The starting design is a 63-residue minibinder that lays its second helix across a Thoeris anti-defense 2-like domain-containing protein from Caeruleovirus and pairs a short strand with one of the target's. Every structure and binding effect described here is computed, with none measured.

Target sequence: MGMNCHYYDNVLPLLEEGKKFRRESWHKDVFLYYIPGHELSAALKYGYGEYIGEPRFEGTVVMRTALNTLCMGYQPSDRDRDANDWTLVE

Starting binder: SIERMLDAAIANAVNDNGMPESASLEEVDIFVVAYFSGRGRTASIDLDLLERRFREAIRRKRQ

Folding the sequences together gives this model.
């Protein structure tokens, strides 16, 4: 079972450290991870007008889904926020 | 469409930013997230499609 966390608010700092989490109730291939804003900035060797200068990105939580999709901009539902079955994904 | 924006993101990565064939798919994913985020877009991106389009873009660049 590994390390389980109660409340998404306790999970978020661990995501920000680079850990991956999922709810036990989710499909086994579903998990959340975090991309820090500085990594988003570094990924763009920009040349477009909207990125002139150093782009300012906030970090973002992303979900990998059971359909092998990347869902950007994850926000927990009230049920997810209060969940007690958040578990570390290796 | 999300697919056309994905194609644009990958073309930008490969043709304009020199992303190499040896780039990990995680690096490509992060680039695509940054590309969409910089344009104020959210989406669900098919990762199998992303990989295929990345490999296609690399192949076309080498020709």
């Amino acid at each position: 079972m590994g390390m389980n966390c109660h409340y998404y608010d306790n999970v978020l700092p661990l995501l920000e450290e680079g850990k991956k989490f999922r709810r036990e109730s989710w499909h086994k291939d579903v998990f959340l991870y975090y991309i820090p804003g500085h990594e988003l900035s570094a990924a763009l060797k920009y040349g477009y007008g909207e990125y002139i200068g150093e782009p300012r990105f906030e970090g973002t939580v992303v979900m990998r889904t059971a359909l092998n999709t990347l869902c950007m901009g994850y926000q927990p539902s009230d049920r997810d926020r209060d969940a007690n079955d958040w578990t570390l994904v290796e | 469409s999300i697919e056309r924006m994905l194609d644009a993101a990958i073309a930008n990565a490969v043709n304009d930013n020199g992303m190499p064939e040896s780039a990990s798919l995680e690096e490509v994913d992060i680039f695509v997230v940054a590309y969409f985020s910089g344009r104020g877009r959210t989406a669900s991106i098919d990762l199998d499609l992303l990989e295929r389009r990345f490999r296609e873009a690399i192949r076309r660049k080498r020709q």

On that helix, the binder's Val33, Ala34, Phe36 and Ser37 cover a greasy patch formed by the target's Ile35, Leu40, Leu44, Phe57 and Met72. Further along, binder residues Ala43, Ile45 and Leu47 make backbone hydrogen bonds to the target's Met72, Leu70 and Asn68. Each mutant is compared with the working design, meaning the best binder so far.

How does a mutant with phenylalanine in place of Ser37 compare with the start? Its predicted affinity is far higher, and it becomes the working design. Serine meets only the target's Phe57, while the ring also reaches Leu40, Thr60 and Met72, probably filling a hydrophobic space that serine leaves open. The binder's Asp29, Ile30 and Thr42 gain contacts too.

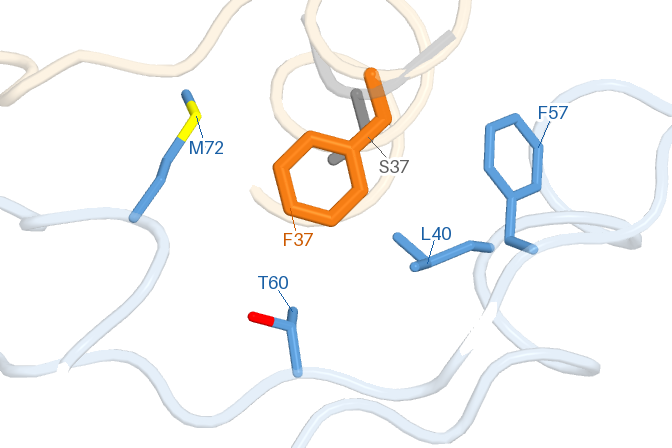
Phenylalanine (orange) in place of Ser37 (gray), with the target's Leu40, Phe57, Thr60 and Met72 in blue. In every panel, a dashed line is a polar contact in that particular model; the description keeps to bonds found in a majority of the models.

How does proline in place of Leu47 alter recognition of the target? Predicted recognition worsens sharply. Leucine, in the third helix, rests against the target's Arg64, Asn68, Thr69 and Leu70, whereas the mutant cannot be placed reliably. Proline lacks both leucine's reach and a backbone amide hydrogen, so it may disrupt that packing and the bond to Asn68.

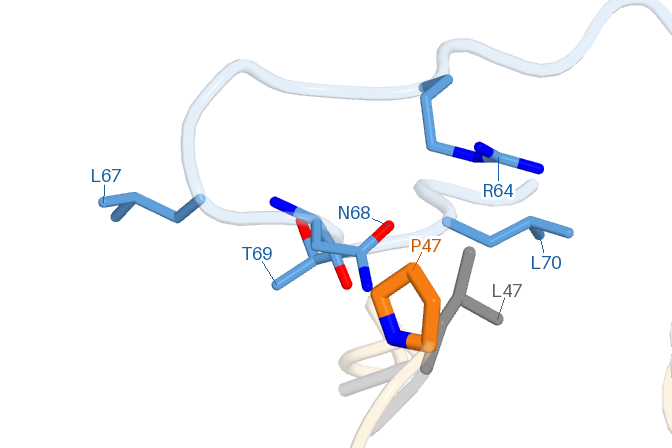
Proline in place of Leu47, laid onto the earlier pose beside the target's Arg64, Asn68, Thr69 and Leu70.

Does valine in place of Asn17 help or harm binding? It harms, by the prediction. Both side chains only graze the target's Tyr46 from the first helix, so the contacts do not explain the drop.

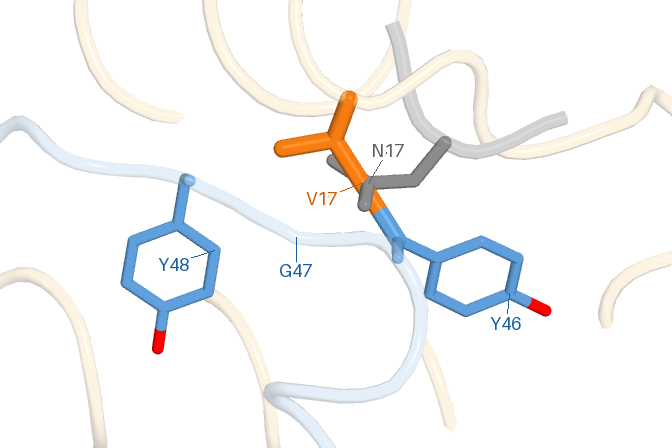
Valine in place of Asn17, with the target's Tyr46, Gly47 and Tyr48.

Where does histidine in place of Asn12 leave affinity relative to the working design? The two are predicted to match closely, and the edit is not kept. Neither residue holds a lasting contact from this first-helix position, although the binder's Asn17 gains a hydrogen bond to the backbone of the target's Tyr46.

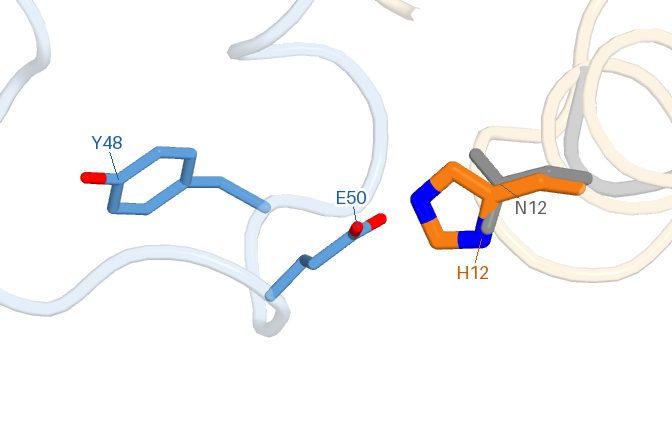
Histidine in place of Asn12, with the target's Tyr48 and Glu50.

What does glutamate in place of Leu47 do to recognition? Modelled recognition is much worse, and no dependable binding arrangement emerges. The target's nearby Arg64 might seem a partner for an acid, but losing leucine's nonpolar packing probably outweighs any attraction.

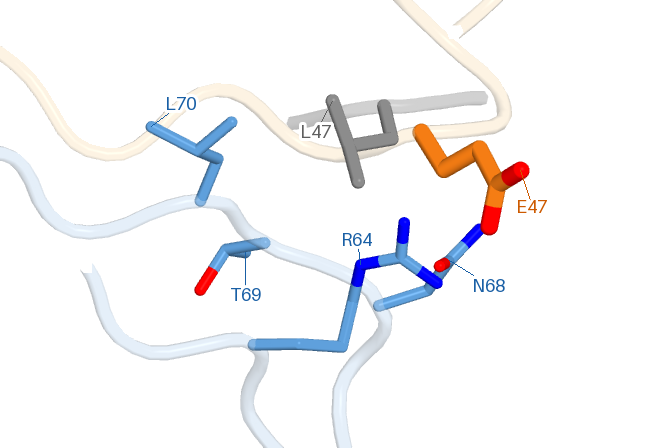
Glutamate in place of Leu47, laid onto the earlier pose beside the target's Arg64, Asn68, Thr69 and Leu70.

Is phenylalanine in place of Asp29 a help or a harm? It helps predicted binding and joins the working design. From the second helix, aspartate touches only the target's Leu70, while phenylalanine adds Ile35, Val62 and Met72. A ring likely suits these oily neighbours better than a charge does.

Other contacts shift too. The binder's Asn17 bonds to the backbone of target Gly47, and its Ala34 reaches target Phe57. Meanwhile its Val33 leaves target Ile35, and its Leu47 leaves target Arg64 and Thr69.

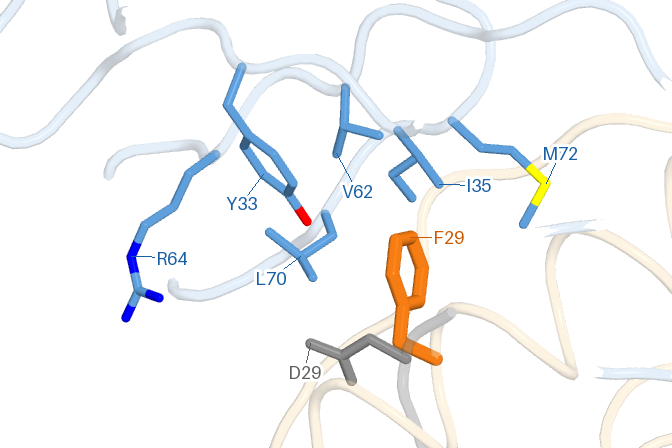
Phenylalanine in place of Asp29, with the target's Ile35, Val62, Leu70 and Met72.

How does the mutant with glutamine in place of Asn17 measure up? Its computed affinity is about the same, so asparagine stays. The longer amide gives up the hydrogen bond to the target's Gly47 and merely brushes Tyr46, suggesting that the bond contributes little.

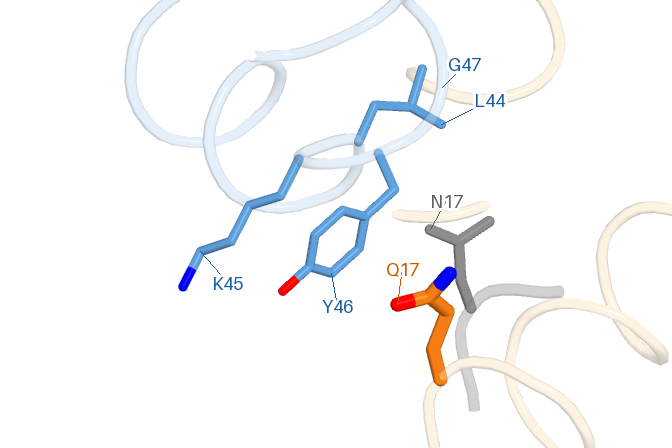
Glutamine in place of Asn17, with the target's Lys45, Tyr46 and Gly47.

How is recognition affected by leucine in place of Asn17 together with threonine in place of Ser44? It is essentially unchanged in the prediction, and the pair is set aside. Leucine trades the hydrogen bond for packing against the target's Tyr46 and Gly47. On the binder's strand, threonine keeps serine's contact with target Cys71 and adds Thr69. The edits could each be neutral, or they could cancel.

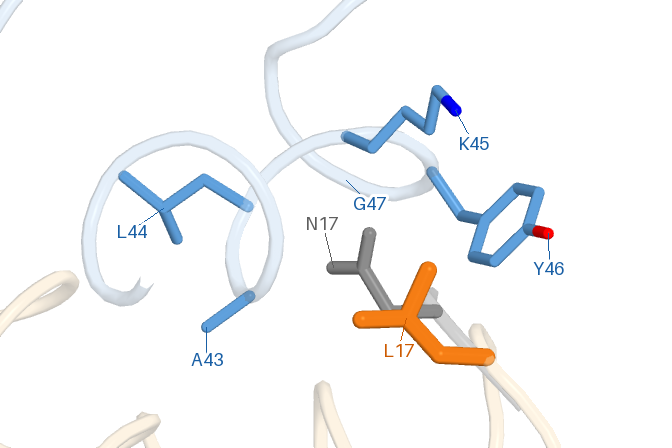
Leucine in place of Asn17, with the target's Lys45, Tyr46 and Gly47.

Do glycine in place of Val32 and valine in place of Leu47 help or harm? Together they badly harm predicted binding. Beforehand, Val32 skims the target's Met72 and Leu47 lies against its Asn68 and Leu70; afterwards, the binder's placement is uncertain. Glycine may loosen the second helix and valine may be too short, but the blame cannot be divided.

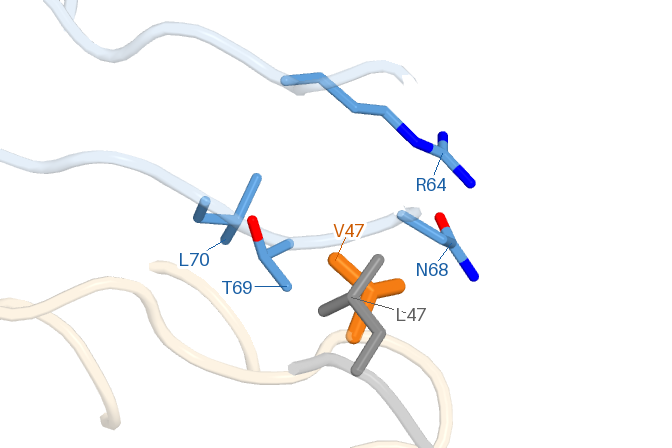
Valine in place of Leu47, with the target's Arg64, Asn68, Thr69 and Leu70.

How does a mutant with lysine in place of Phe36 fare against the working design? It falls far short in expected affinity. The ring on the second helix leans on the target's Met72, and with lysine there is no trustworthy pose to inspect. A flexible, charged side chain is presumably a poor cover for that methionine.

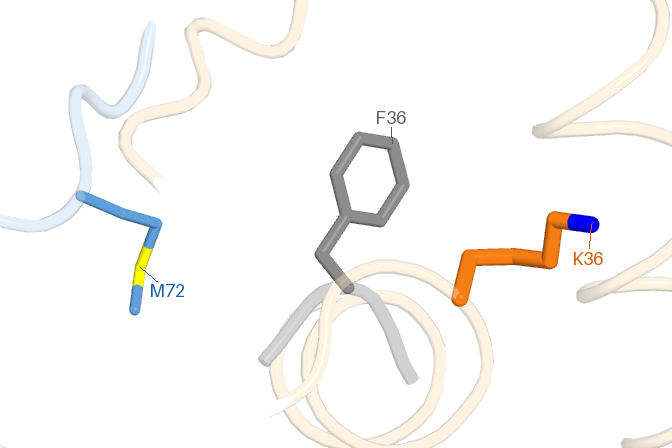
Lysine in place of Phe36, with the target's Met72.

Does methionine in place of Asn17 change how the binder recognises the target? Predicted recognition holds level, and the working design stands. Methionine lies against the target's Lys45 instead of bonding to Gly47. With glutamine and leucine also apparently tolerated, valine's earlier cost may reflect its branching next to the backbone, which helices disfavor.

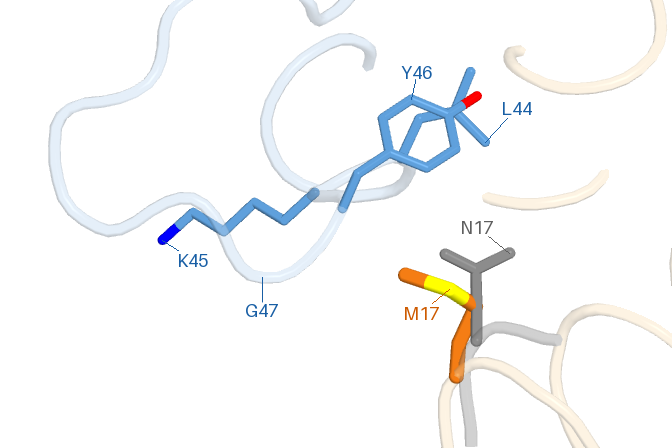
Methionine in place of Asn17, with the target's Lys45, Tyr46 and Gly47.

Does binding gain or suffer with tyrosine in place of Thr42? Neither, really, as computed, so threonine remains. Both residues touch the target's Met72 from a binder loop, and the larger ring finds no additional partner.

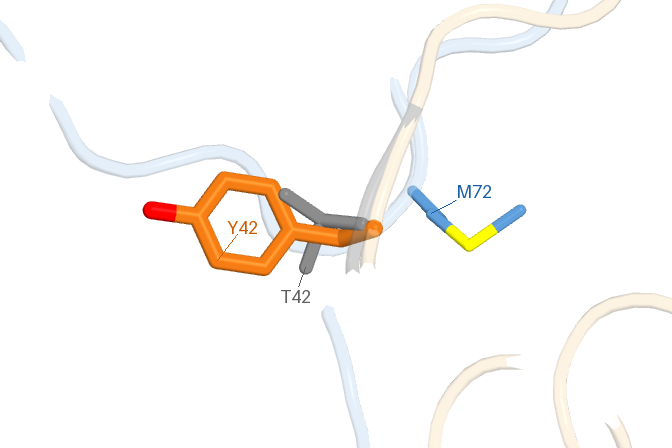
Tyrosine in place of Thr42, with the target's Met72.

How does affinity compare with tyrosine in place of Ile30? It is predicted to fall far below the working design's. Isoleucine, on the second helix, sits against the target's Ile35 and Leu40, while tyrosine keeps Ile35 but exchanges Leu40 for Glu39. The binder's Phe29 also loses target Ile35 and Met72, and its Phe31 loses target Ala43. The bulkier side chain seems to push its neighbours out of position.

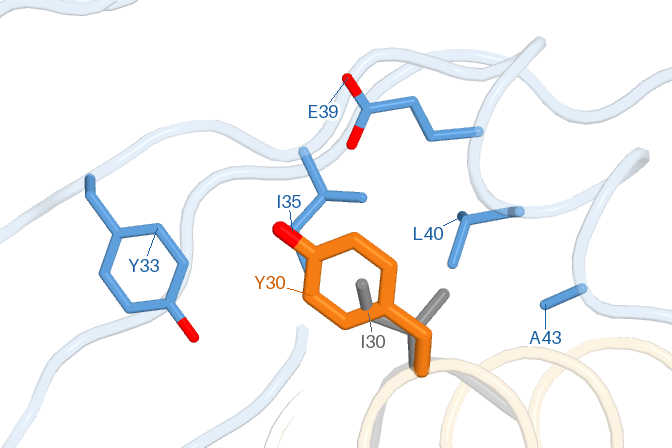
Tyrosine in place of Ile30, with the target's Ile35, Glu39, Leu40 and Ala43.

What happens to recognition with serine in place of Gly38 and threonine in place of Ser44? Modelled recognition improves, and both edits enter the working design. Serine settles against the target's Phe57, which glycine hardly reaches, and may steady the second helix. Threonine again adds target Thr69 to Cys71, while the binder's Asn17 loses its bond to target Gly47. Neither edit is tested alone, so the credit belongs to the pair.

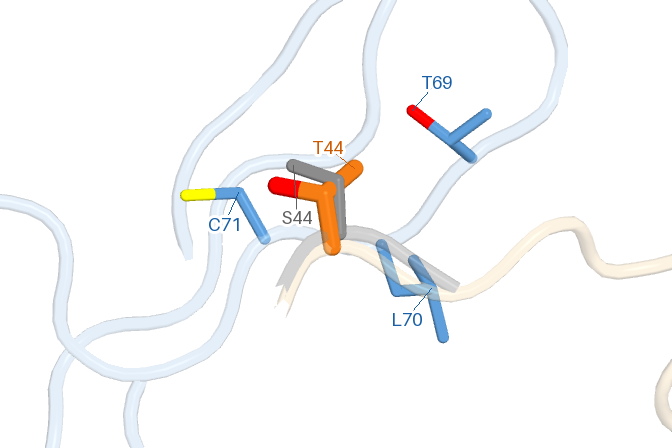
Threonine in place of Ser44, with the target's Thr69, Leu70 and Cys71.

Is glutamate in place of Asp16 good or bad for binding? Neither, the prediction says, and the edit is dropped. Aspartate on the first helix only skirts the target's Gly47 and Tyr48, and the longer acid makes no persistent contact.

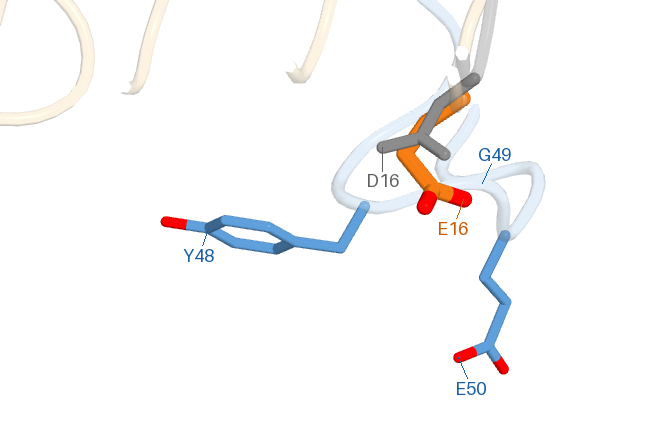
Glutamate in place of Asp16, with the target's Tyr48, Gly49 and Glu50.

How does the mutant with leucine in place of Phe37 compare? It falls short of the working design in predicted affinity. Leucine keeps the target's Thr60 but loses Leu40, Phe57 and Met72, and the binder's Phe29 also slips off that methionine. Being hydrophobic appears insufficient here without the ring's size and shape.

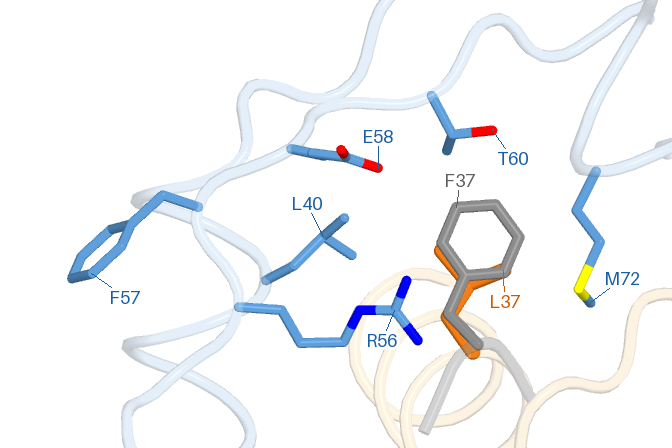
Leucine in place of Phe37, with the target's Leu40, Phe57, Thr60 and Met72.

The best design overall carries phenylalanine in place of both Asp29 and Ser37, serine in place of Gly38 and threonine in place of Ser44. It is predicted to bind far better than the start, with a confidently modelled interface.

Final binder: SIERMLDAAIANAVNDNGMPESASLEEVFIFVVAYFFSRGRTATIDLDLLERRFREAIRRKRQ

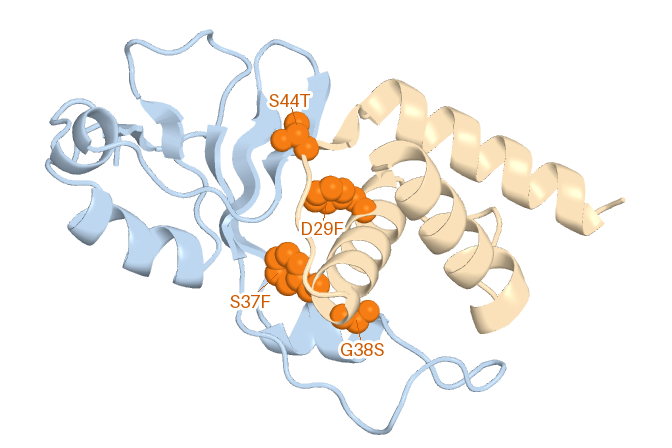
The whole final complex, with the target pale blue, the binder pale orange and side chains that differ from the start as orange spheres.

For this target, the predictions favor a hydrophobic face on the binder's second helix. That means phenylalanine at 37 against the target's Leu40, Phe57, Thr60 and Met72, another at 29 against its Ile35, Val62, Leu70 and Met72, and the binder's Phe36 retained over the same methionine. They also favor a compact isoleucine at 30, leucine at 47, and the small polar pair of serine at 38 and threonine at 44, with the backbone pairing to the target's strand intact.

The edits they disfavor are a charge at binder position 29, 36 or 47, proline at 47, tyrosine at 30, a smaller side chain at 37, valine at 17, and glycine at 32 combined with valine at 47. The other edits tried on the first helix and at loop position 42 make little predicted difference.